User: Which surface of the target, a bacterial DUF2442 domain-containing protein, does this nanobody cover?

Target: MLHLIKQINRVEPFKLNVLFNTGETKTVDLNQKLIDWSRSENSKFKDLLNPDYFMTVKLNTDLETVYWDNGIDFCPDSLYDWGK

Starting nanobody: QVQLVESGGGLVQAGGSLRLSCAVSGRTFSIWTIGWFRQAPGKEREFVAGIYWNYDITYVADSAKGRFTISRDNAKNSVYLQMDSLKPEDTALYYCAARLRRTPGSVEEPSDYNYWGQGTQVTVSS

This is the structural model for those sequences.
Amino acid sequence: MLHLIKQINRVEPFKLNVLFNTGETKTVDLNQKLIDWSRSENSKFKDLLNPDYFMTVKLNTDLETVYWDNGIDFCPDSLYDWGK
Amino acid sequence: QVQLVESGGGLVQAGGSLRLSCAVSGRTFSIWTIGWFRQAPGKEREFVAGIYWNYDITYVADSAKGRFTISRDNAKNSVYLQMDSLKPEDTALYYCAARLRRTPGSVEEPSDYNYWGQGTQVTVSS
């Protein structure tokens, strides 16, 4: 089943609590992943390690997933798989 | 395990049009975005247009807005870049690329793309 994010319930550095189209609510802890990705060629991941910037996450209602103004997005299926 | 093959490049006069095709094969269910990128000699690879594979949602670079359109043919597993009102500045090697569902990043960032075609040359004469 294709997962979609319907709502962002709560944001903490560096966690997202989101409601999926399945009715499930999950918390996704991105801290270690952001550390690992910040070492990649895409330097925009480093922006997300700033707690104040991380908190600016938005919901894209057309894609039904999360993004930041610097262009970083995630596929909802990945967030579902990582979430608890 | 995704393969991409570009076609449709060539020589065209300024003001003309070309349609590029990207044939996608392999594990296409794993694709989240397809992007078109271009690279002129001595320049970095730059984003032209992108499409979210399962959606009717596209993004076009500012330099190409109003001139280029990206689209997808589900039956043929192909992505197209319609290029109109071509300018000499559009001369470049054009690549299509796939970003997988498990790869976070940006539709516009080349380093976030996992699989690349070999490219097709577009040359616009004045």
């Amino acid at each position: 089943m294709l997962h979609l994010i319907k709502q962002i319930n709560r944001v903490e550095p560096f966690k997202l609590n989101v409601l999926f189209n399945t009715g499930e609510t999950k918390t996704v802890d991105l801290n270690q992943k952001l550390i690992d990705w910040s070492r990649s060629e895409n330097s925009k991941f480093k922006d997300l390690l700033n707690p104040d910037y991380f908190m600016t996450v938005k919901l894209n209602t057309d894609l039904e997933t999360v993004y930041w103004d610097n262009g970083i997005d995630f596929c909802p299926d990945s967030l579902y798989d990582w979430g608890k | 395990q995704v393969q991409l093959v570009e076609s449709g490049g060539g020589l065209v006069q300024a003001g003309g049009s070309l349609r590029l095709s990207c044939a996608v094969s392999g594990r296409t269910f794993s694709i989240w975005t397809i992007g078109w990128f271009r690279q002129a000699p001595g320049k970095e690879r730059e984003f032209v247009a992108g499409i979210y594979w399962n959606y009717d949602i596209t993004y076009v670079a500012d330099s190409a807005k109003g001139r280029f359109t990206i689209s997808r043919d589900n039956a043929k597993n192909s992505v197209y870049l319609q290029m109109d009102s071509l300018k000499p500045e559009d001369t470049a090697l054009y690549y299509c690329a796939a970003r997988l569902r498990r790869t976070p990043g940006s539709v516009e960032e080349p380093s976030d793309y996992n699989y690349w075609g070999q490219g097709t040359q577009v040359t616009v004469s004045s």

Expert: It covers a strand bearing target Asp73, the adjoining Phe74 and Cys75, and neighbouring helices and loops. The nanobody's CDR1 sits by that strand, CDR2 by target Leu63, and CDR3 stretches from target Asp77 past Trp37 to Asn42. Numbering is sequential along each chain, not by an antibody scheme. The structures are computer models, and every effect on binding is predicted from them rather than measured.

User: The first step is Arg101Gly + Ser106His + Glu109His + Asp112Ser, in CDR3. Arg101 touches target Cys75, Asp77 and Ser78, Ser106 meets target Gly71, and both acids contact target Asn42. Is the variant a stronger binder than the starting incumbent?

Expert: No, it is predicted to be far weaker. Gly101 keeps a backbone hydrogen bond to target Ser78 but loses the Cys75 packing and Asp77 salt bridge, and His109 only grazes target Asn42. Thinner contact may be responsible, though no substitution is isolated.

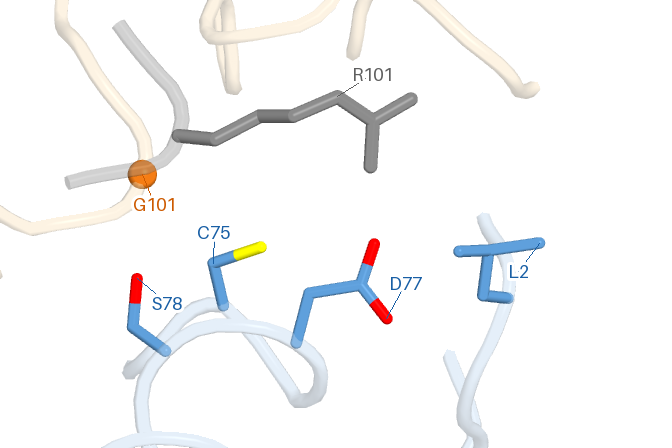
Arg101Gly near target Cys75, Asp77 and Ser78, with the old side chain gray, the new orange and target residues blue. Here and below, any dashes link polar atoms that lie close in one sampled model; the description keeps to bonds found in a majority of the models.

User: Ile57, in CDR2, rests against target Asp62 and Leu63. Could you check whether Ile57Asp + Arg101Leu + Asp112Leu gives the target a stronger partner?

Expert: No, a far weaker one by prediction, with no reliable placement. One suspect is Asp57, which would bring like charge beside target Asp62.

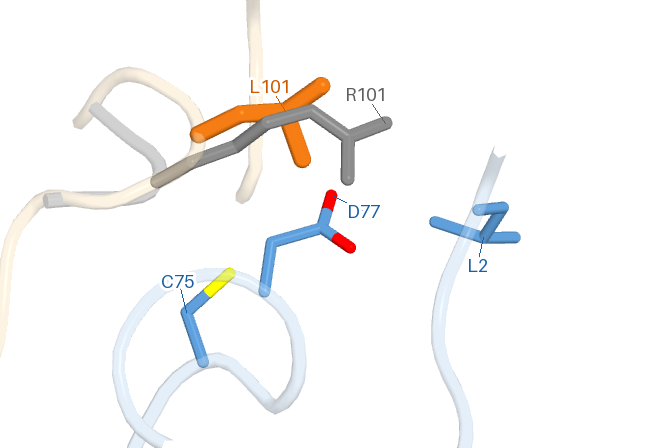
Arg101Leu beside target Leu2, Cys75 and Asp77.

User: Tyr55 lies on target Leu63, Pro104 against target Trp37, Phe45 and Phe74, and Ser106 on target Gly71. Is binding diminished in Tyr55Trp + Pro104Val + Ser106Asn?

Expert: Yes, predicted binding falls sharply, and no convincing complex forms. Proline's compact ring may suit that aromatic cluster better than valine, but the other substitutions could contribute.

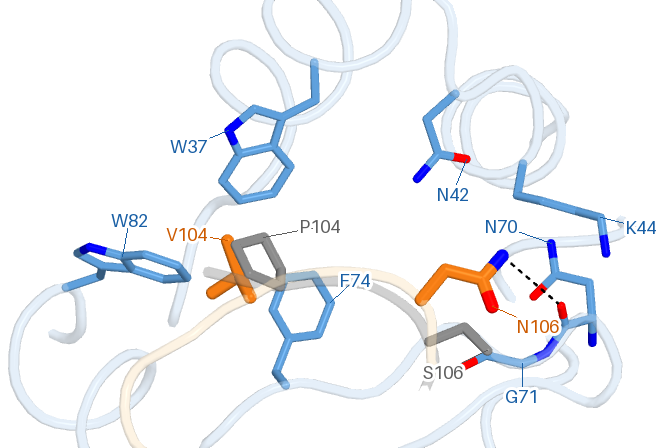
Pro104Val + Ser106Asn near target Trp37, Gly71 and Phe74.

User: Ser111 contacts target Glu41. Before I order Ser111Glu, does it hurt binding?

Expert: Yes, predicted binding suffers. Glu111 finds no lasting contact, and the nanobody's Glu109 and Asp112 let go of target Asn42. Repulsion from target Glu41 probably displaces this stretch.

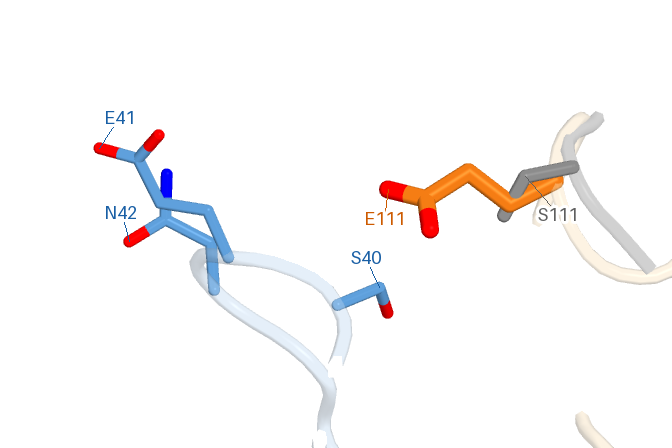
Ser111Glu by target Ser40, Glu41 and Asn42.

User: Tyr52 and the Gly105 backbone hydrogen-bond to target Asp73, Tyr55 touches target Leu63, and Glu109 target Asn42. Is Tyr52Phe + Tyr55His + Gly105Pro + Glu109Tyr stronger than the incumbent?

Expert: No, it is modelled as far weaker, without a dependable pose. Phenylalanine lacks the hydroxyl and proline the backbone NH, so bonding to target Asp73 may suffer at both positions.

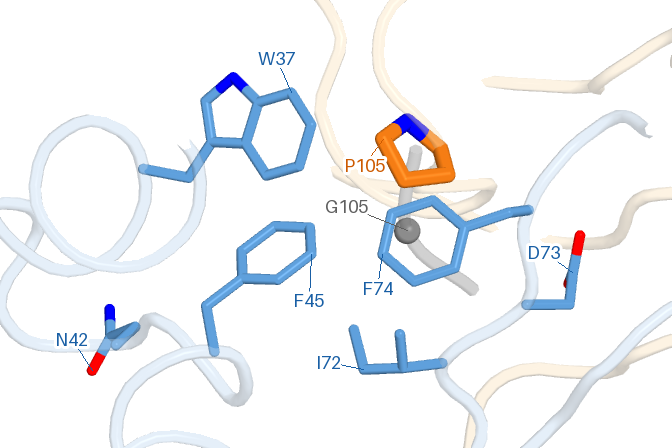
Gly105Pro near target Ile72, Asp73 and Phe74.

User: Arg101 forms a salt bridge with target Asp77. Does Arg101Pro alone make a stronger partner?

Expert: Yes, a stronger one in the prediction, and it becomes the incumbent. The bridge goes, but Pro101 retains the target Cys75 and Ser78 contacts. The nanobody's Arg102 backbone now bonds to target Ser78, and its Tyr55 to the target Leu63 backbone. Proline may stiffen CDR3 in a useful shape.

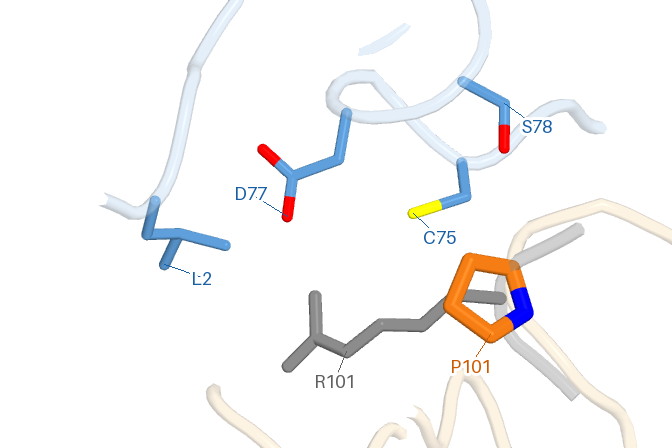
Arg101Pro beside target Cys75, Asp77 and Ser78.

User: Trp32, in CDR1, covers target Thr65 and Phe74 through Pro76, and bonds to Asp73. Arg99 also pairs with target Asp73, and Pro104 meets the aromatic cluster. Is binding diminished in Trp32Tyr + Arg99Ser + Pro104Met?

Expert: Yes, heavily, as computed, and the nanobody has no settled position. Tyrosine may not replace tryptophan's broad face, though all these substitutions disturb central contacts.

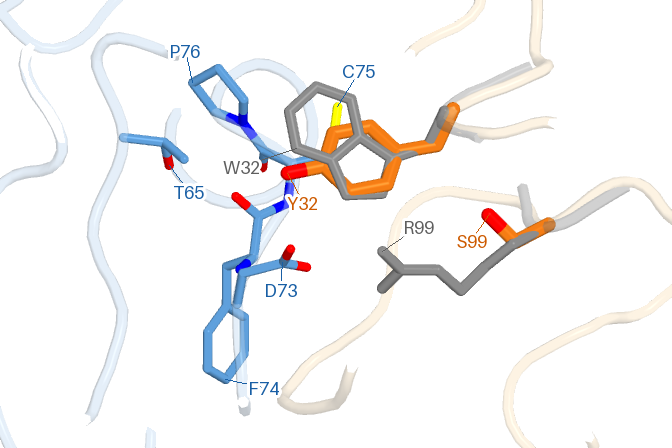
Trp32Tyr + Arg99Ser overlaid on the earlier design's pose, near target Thr65, Asp73 and Pro76.

User: Tyr59 grazes target Asn60, Pro101 contacts target Cys75 and Ser78, and Ser111 brushes target Glu41 and Asn42. Would Tyr59Phe + Pro101Glu + Ser111Thr hurt?

Expert: Yes, predicted binding drops. Glu101 keeps proline's contacts but sits close to target Asp77, and the nanobody's Arg102 loses its backbone bond. Like-charge repulsion is a plausible contributor.

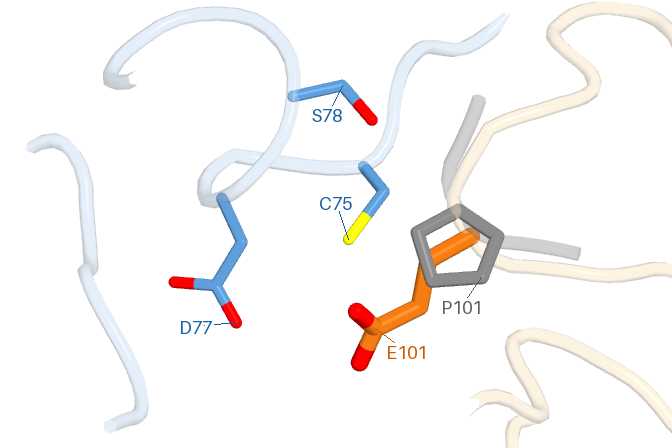
Pro101Glu near target Cys75, Asp77 and Ser78.

User: Arg102 bonds to target Ser78 through its backbone. Is Arg102Asn a stronger binder?

Expert: No, it is expected to be weaker. Asn102 only skims target Trp37, Ser78 and Trp82. The backbone bond disappears, suggesting a loop shift that is costly in this setting.

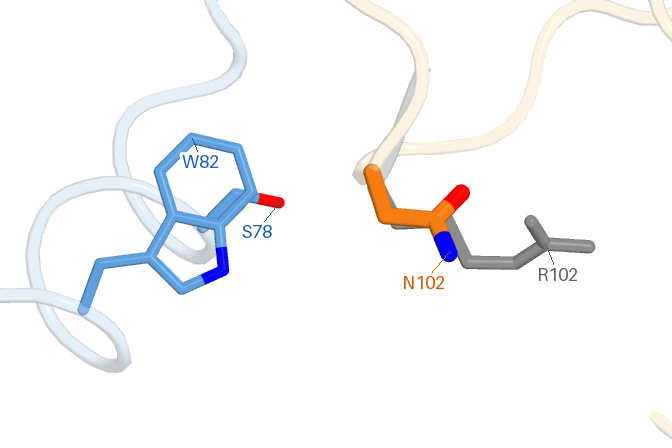
Arg102Asn beside target Ser78 and Trp82.

User: Tyr52 contacts target Leu63 and Asp73, Tyr55 target Leu4 and Leu63, and Ser106 grazes target Gly71. Does Tyr52Gln + Tyr55Leu + Ser106Gly give a stronger partner?

Expert: No, a much weaker one in the models, which cannot place it reliably. Tyrosine offers both a ring for packing and a hydroxyl for bonding, a combination the replacements probably cannot match.

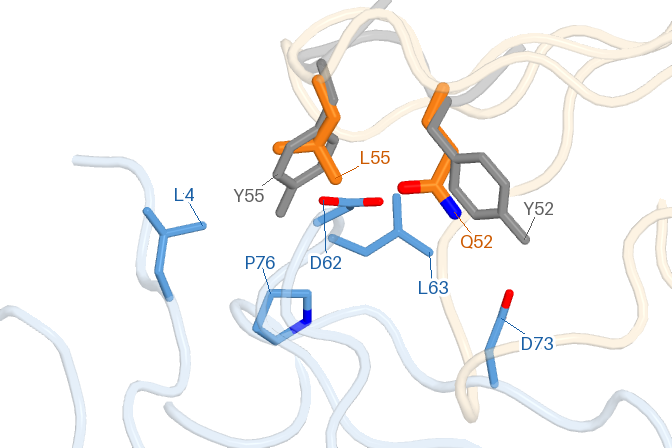
Tyr52Gln + Tyr55Leu superposed on the earlier design's pose, near target Leu4, Leu63 and Asp73.

User: Trp32 and Gly105 bond to target Asp73, Pro101 to target Ser78, and Asp112 to target Asn42. Is binding diminished in Trp32Met + Pro101Arg + Gly105Ala + Asp112Thr?

Expert: Yes, the predicted loss is large, with no trustworthy pose. The starting design accommodates Arg101, so suspicion falls more on removing the tryptophan ring or crowding the strand with alanine.

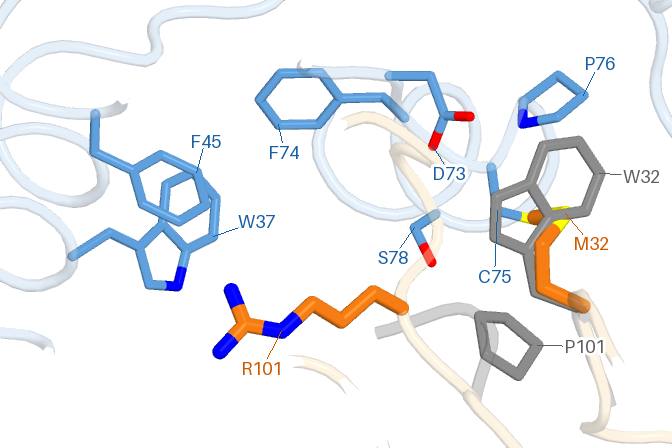
Trp32Met + Pro101Arg laid onto the earlier design's pose, near target Asp73, Cys75 and Ser78.

User: Tyr55 and Ile57 flank target Leu63, while Ser106 skims target Gly71. Before I order Tyr55Val + Ile57Phe + Ser106Leu, does it hurt?

Expert: Yes, predicted binding suffers badly, and no clear arrangement emerges. The new side chains are all hydrophobic, so shape and hydrogen bonding may matter more here than greasiness.

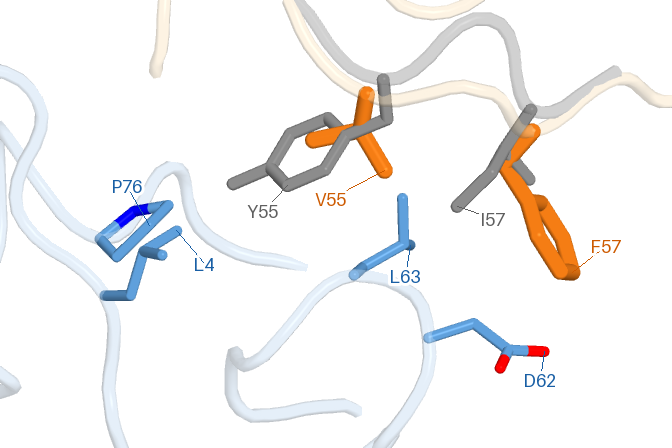
Tyr55Val + Ile57Phe overlaid on the earlier design's pose, by target Leu4, Asp62 and Leu63.

User: Phe29, in CDR1, has no lasting target contact. Pro101 and Arg102 bond to target Ser78, and Ser106 grazes target Gly71. Is Phe29Asp + Pro101Arg + Arg102Asn + Ser106Asp stronger?

Expert: Yes, it is predicted stronger and becomes the incumbent. Asp106 forms a salt bridge with target Lys44, Arg101 regains its bridge to target Asp77, and Asp29 stays out of contact. Asn102 alone is unfavorable and Arg101 undoes an earlier gain, so the new Lys44 pairing is an attractive explanation, though not an isolated one.

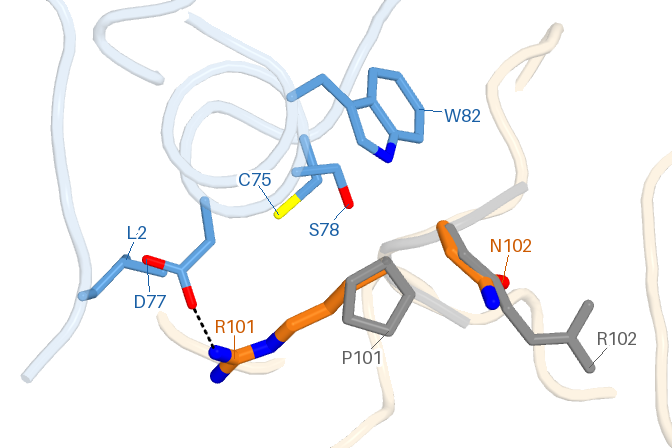
Pro101Arg + Arg102Asn near target Asp77, Ser78 and Trp82.

User: Arg99, in CDR3, makes a salt bridge with target Asp73. Does Arg99Glu give a stronger partner?

Expert: No, a far weaker one by prediction, lacking a credible pose. Trading attraction for like charge near target Asp73 seems poorly tolerated in this incumbent.

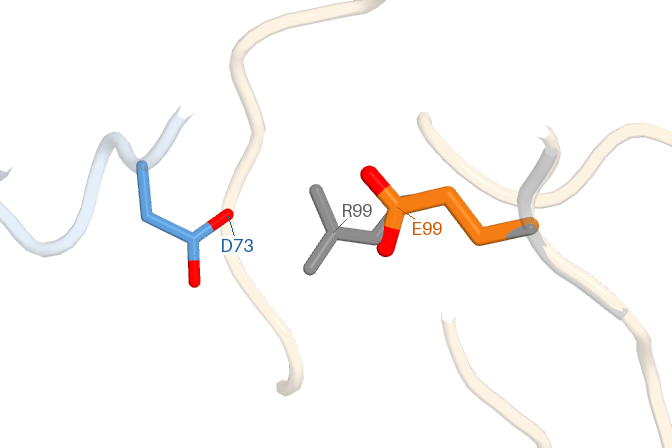
Arg99Glu superposed on the earlier design's pose, beside target Asp73.

User: Asp112 packs against and hydrogen-bonds to target Asn42. Is binding diminished in Asp112Ser?

Expert: No, predicted binding is about the same, and the incumbent stays. Ser112 makes no steady contact and the nanobody's Trp32 loses its bond to target Asp73, but its Glu109 gains a bridge to target Lys44. These shifts may cancel.

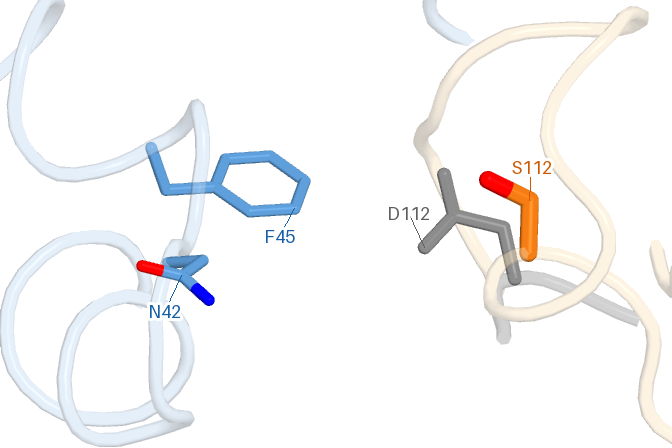
Asp112Ser near target Asn42 and Phe45.

User: Tyr59 grazes target Asn60, Arg99 pairs with target Asp73, and Asp112 bonds to target Asn42. Would Tyr59Arg + Arg99Glu + Asp112Ser hurt?

Expert: No, it is actually predicted to help, and becomes the incumbent. Arg59 and Ser112 touch the target only lightly, and Glu99 has no steady contact. The nanobody's Trp32 gains packing on target Asp73, and its Arg101 swaps the target Asp77 bridge for a bond to that residue's backbone. Since Glu99 alone is very damaging and Ser112 neutral, Arg59 may compensate, but the contacts do not explain the reversal.

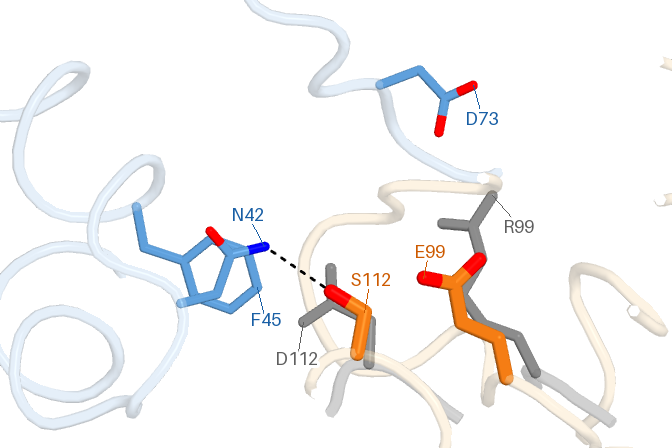
Arg99Glu + Asp112Ser near target Asn42, Phe45 and Asp73.

User: Tyr52 rests on target Leu63 and bonds to target Asp73. Is Tyr52His a stronger binder?

Expert: No, it is computed to be far weaker, with no secure placement. Histidine is shorter and probably cannot span both contacts.

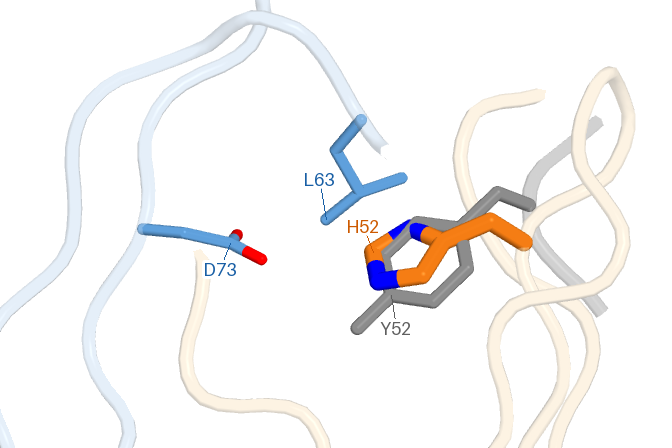
Tyr52His by target Leu63 and Asp73.

User: Glu109 lies against target Asn42. Does Glu109Tyr make a stronger partner?

Expert: No, a much weaker one in the prediction. Tyr109 holds no steady contact, while the nanobody's Asp106 loses target Asn42 and Ile72, and its Thr103 loses target Trp37. The bulky ring may unsettle CDR3 beyond its own position.

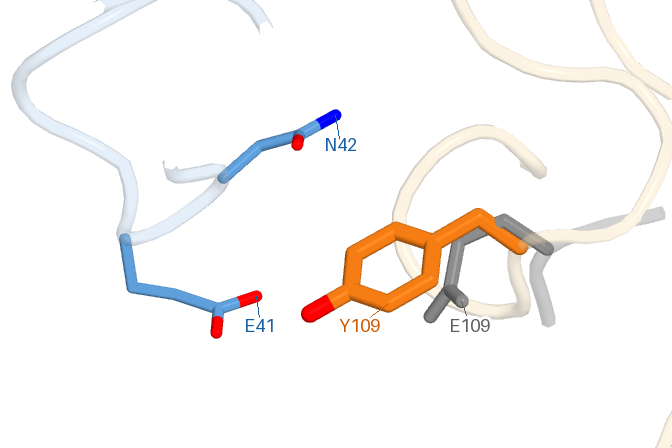
Glu109Tyr near target Glu41 and Asn42.

User: Ile57 packs against target Asp62 and Leu63. Is binding diminished in Ile57Thr?

Expert: Yes, predicted binding falls steeply. Thr57 keeps target Leu63 but loses Asp62, and the nanobody's Tyr55, Thr103 and Asp106 also shed contacts. The smaller, polar side chain probably supports the pose less well.

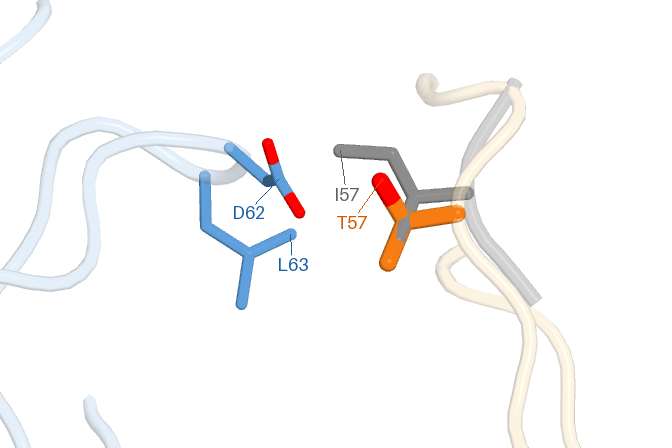
Ile57Thr beside target Asp62 and Leu63.

User: Which design is best overall, and what does this target want?

Expert: The best carries Phe29Asp + Tyr59Arg + Arg99Glu + Arg102Asn + Ser106Asp + Asp112Ser. It is predicted to bind far better than the start, with a confidently modelled interface.

Final nanobody: QVQLVESGGGLVQAGGSLRLSCAVSGRTDSIWTIGWFRQAPGKEREFVAGIYWNYDITRVADSAKGRFTISRDNAKNSVYLQMDSLKPEDTALYYCAAELRNTPGDVEEPSSYNYWGQGTQVTVSS

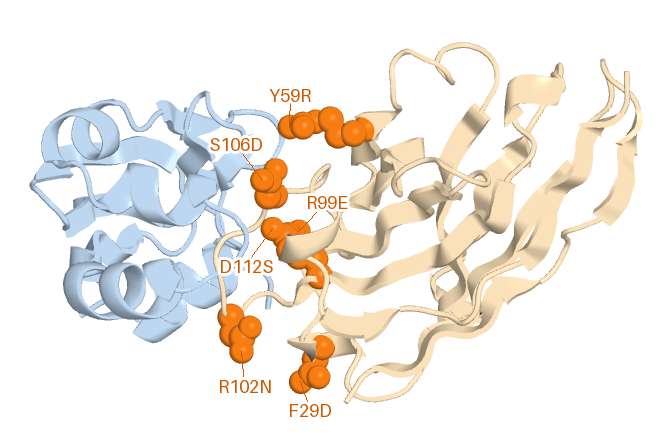
The final complex, with the target pale blue, the nanobody pale orange and side chains that differ from the start as orange spheres.

The predictions favor surrounding target Asp73 with hydrogen bonds from the nanobody's Trp32, Tyr52 and Gly105 backbone. Around target Leu63, they favor tyrosines at nanobody positions 52 and 55 and isoleucine at 57, with Pro104 against the target's aromatic cluster. Single substitutions support Tyr52, Ile57 and Glu109; the case for Trp32, Tyr55, Pro104 and Gly105 rests on contacts and combined changes.

At the edges, they favor Asp106 facing target Lys44, Glu109 against target Asn42, and a small Ser111 beside target Glu41. Nanobody position 101 accepts proline or arginine, the latter reaching target Asp81 in the final model. They disfavor shrinking the side chains around target Leu63, a bulky ring at nanobody position 109, and acids close to target Glu41 or Asp77. Glu99 and Asn102 are favored only in combination, so neither should be copied alone.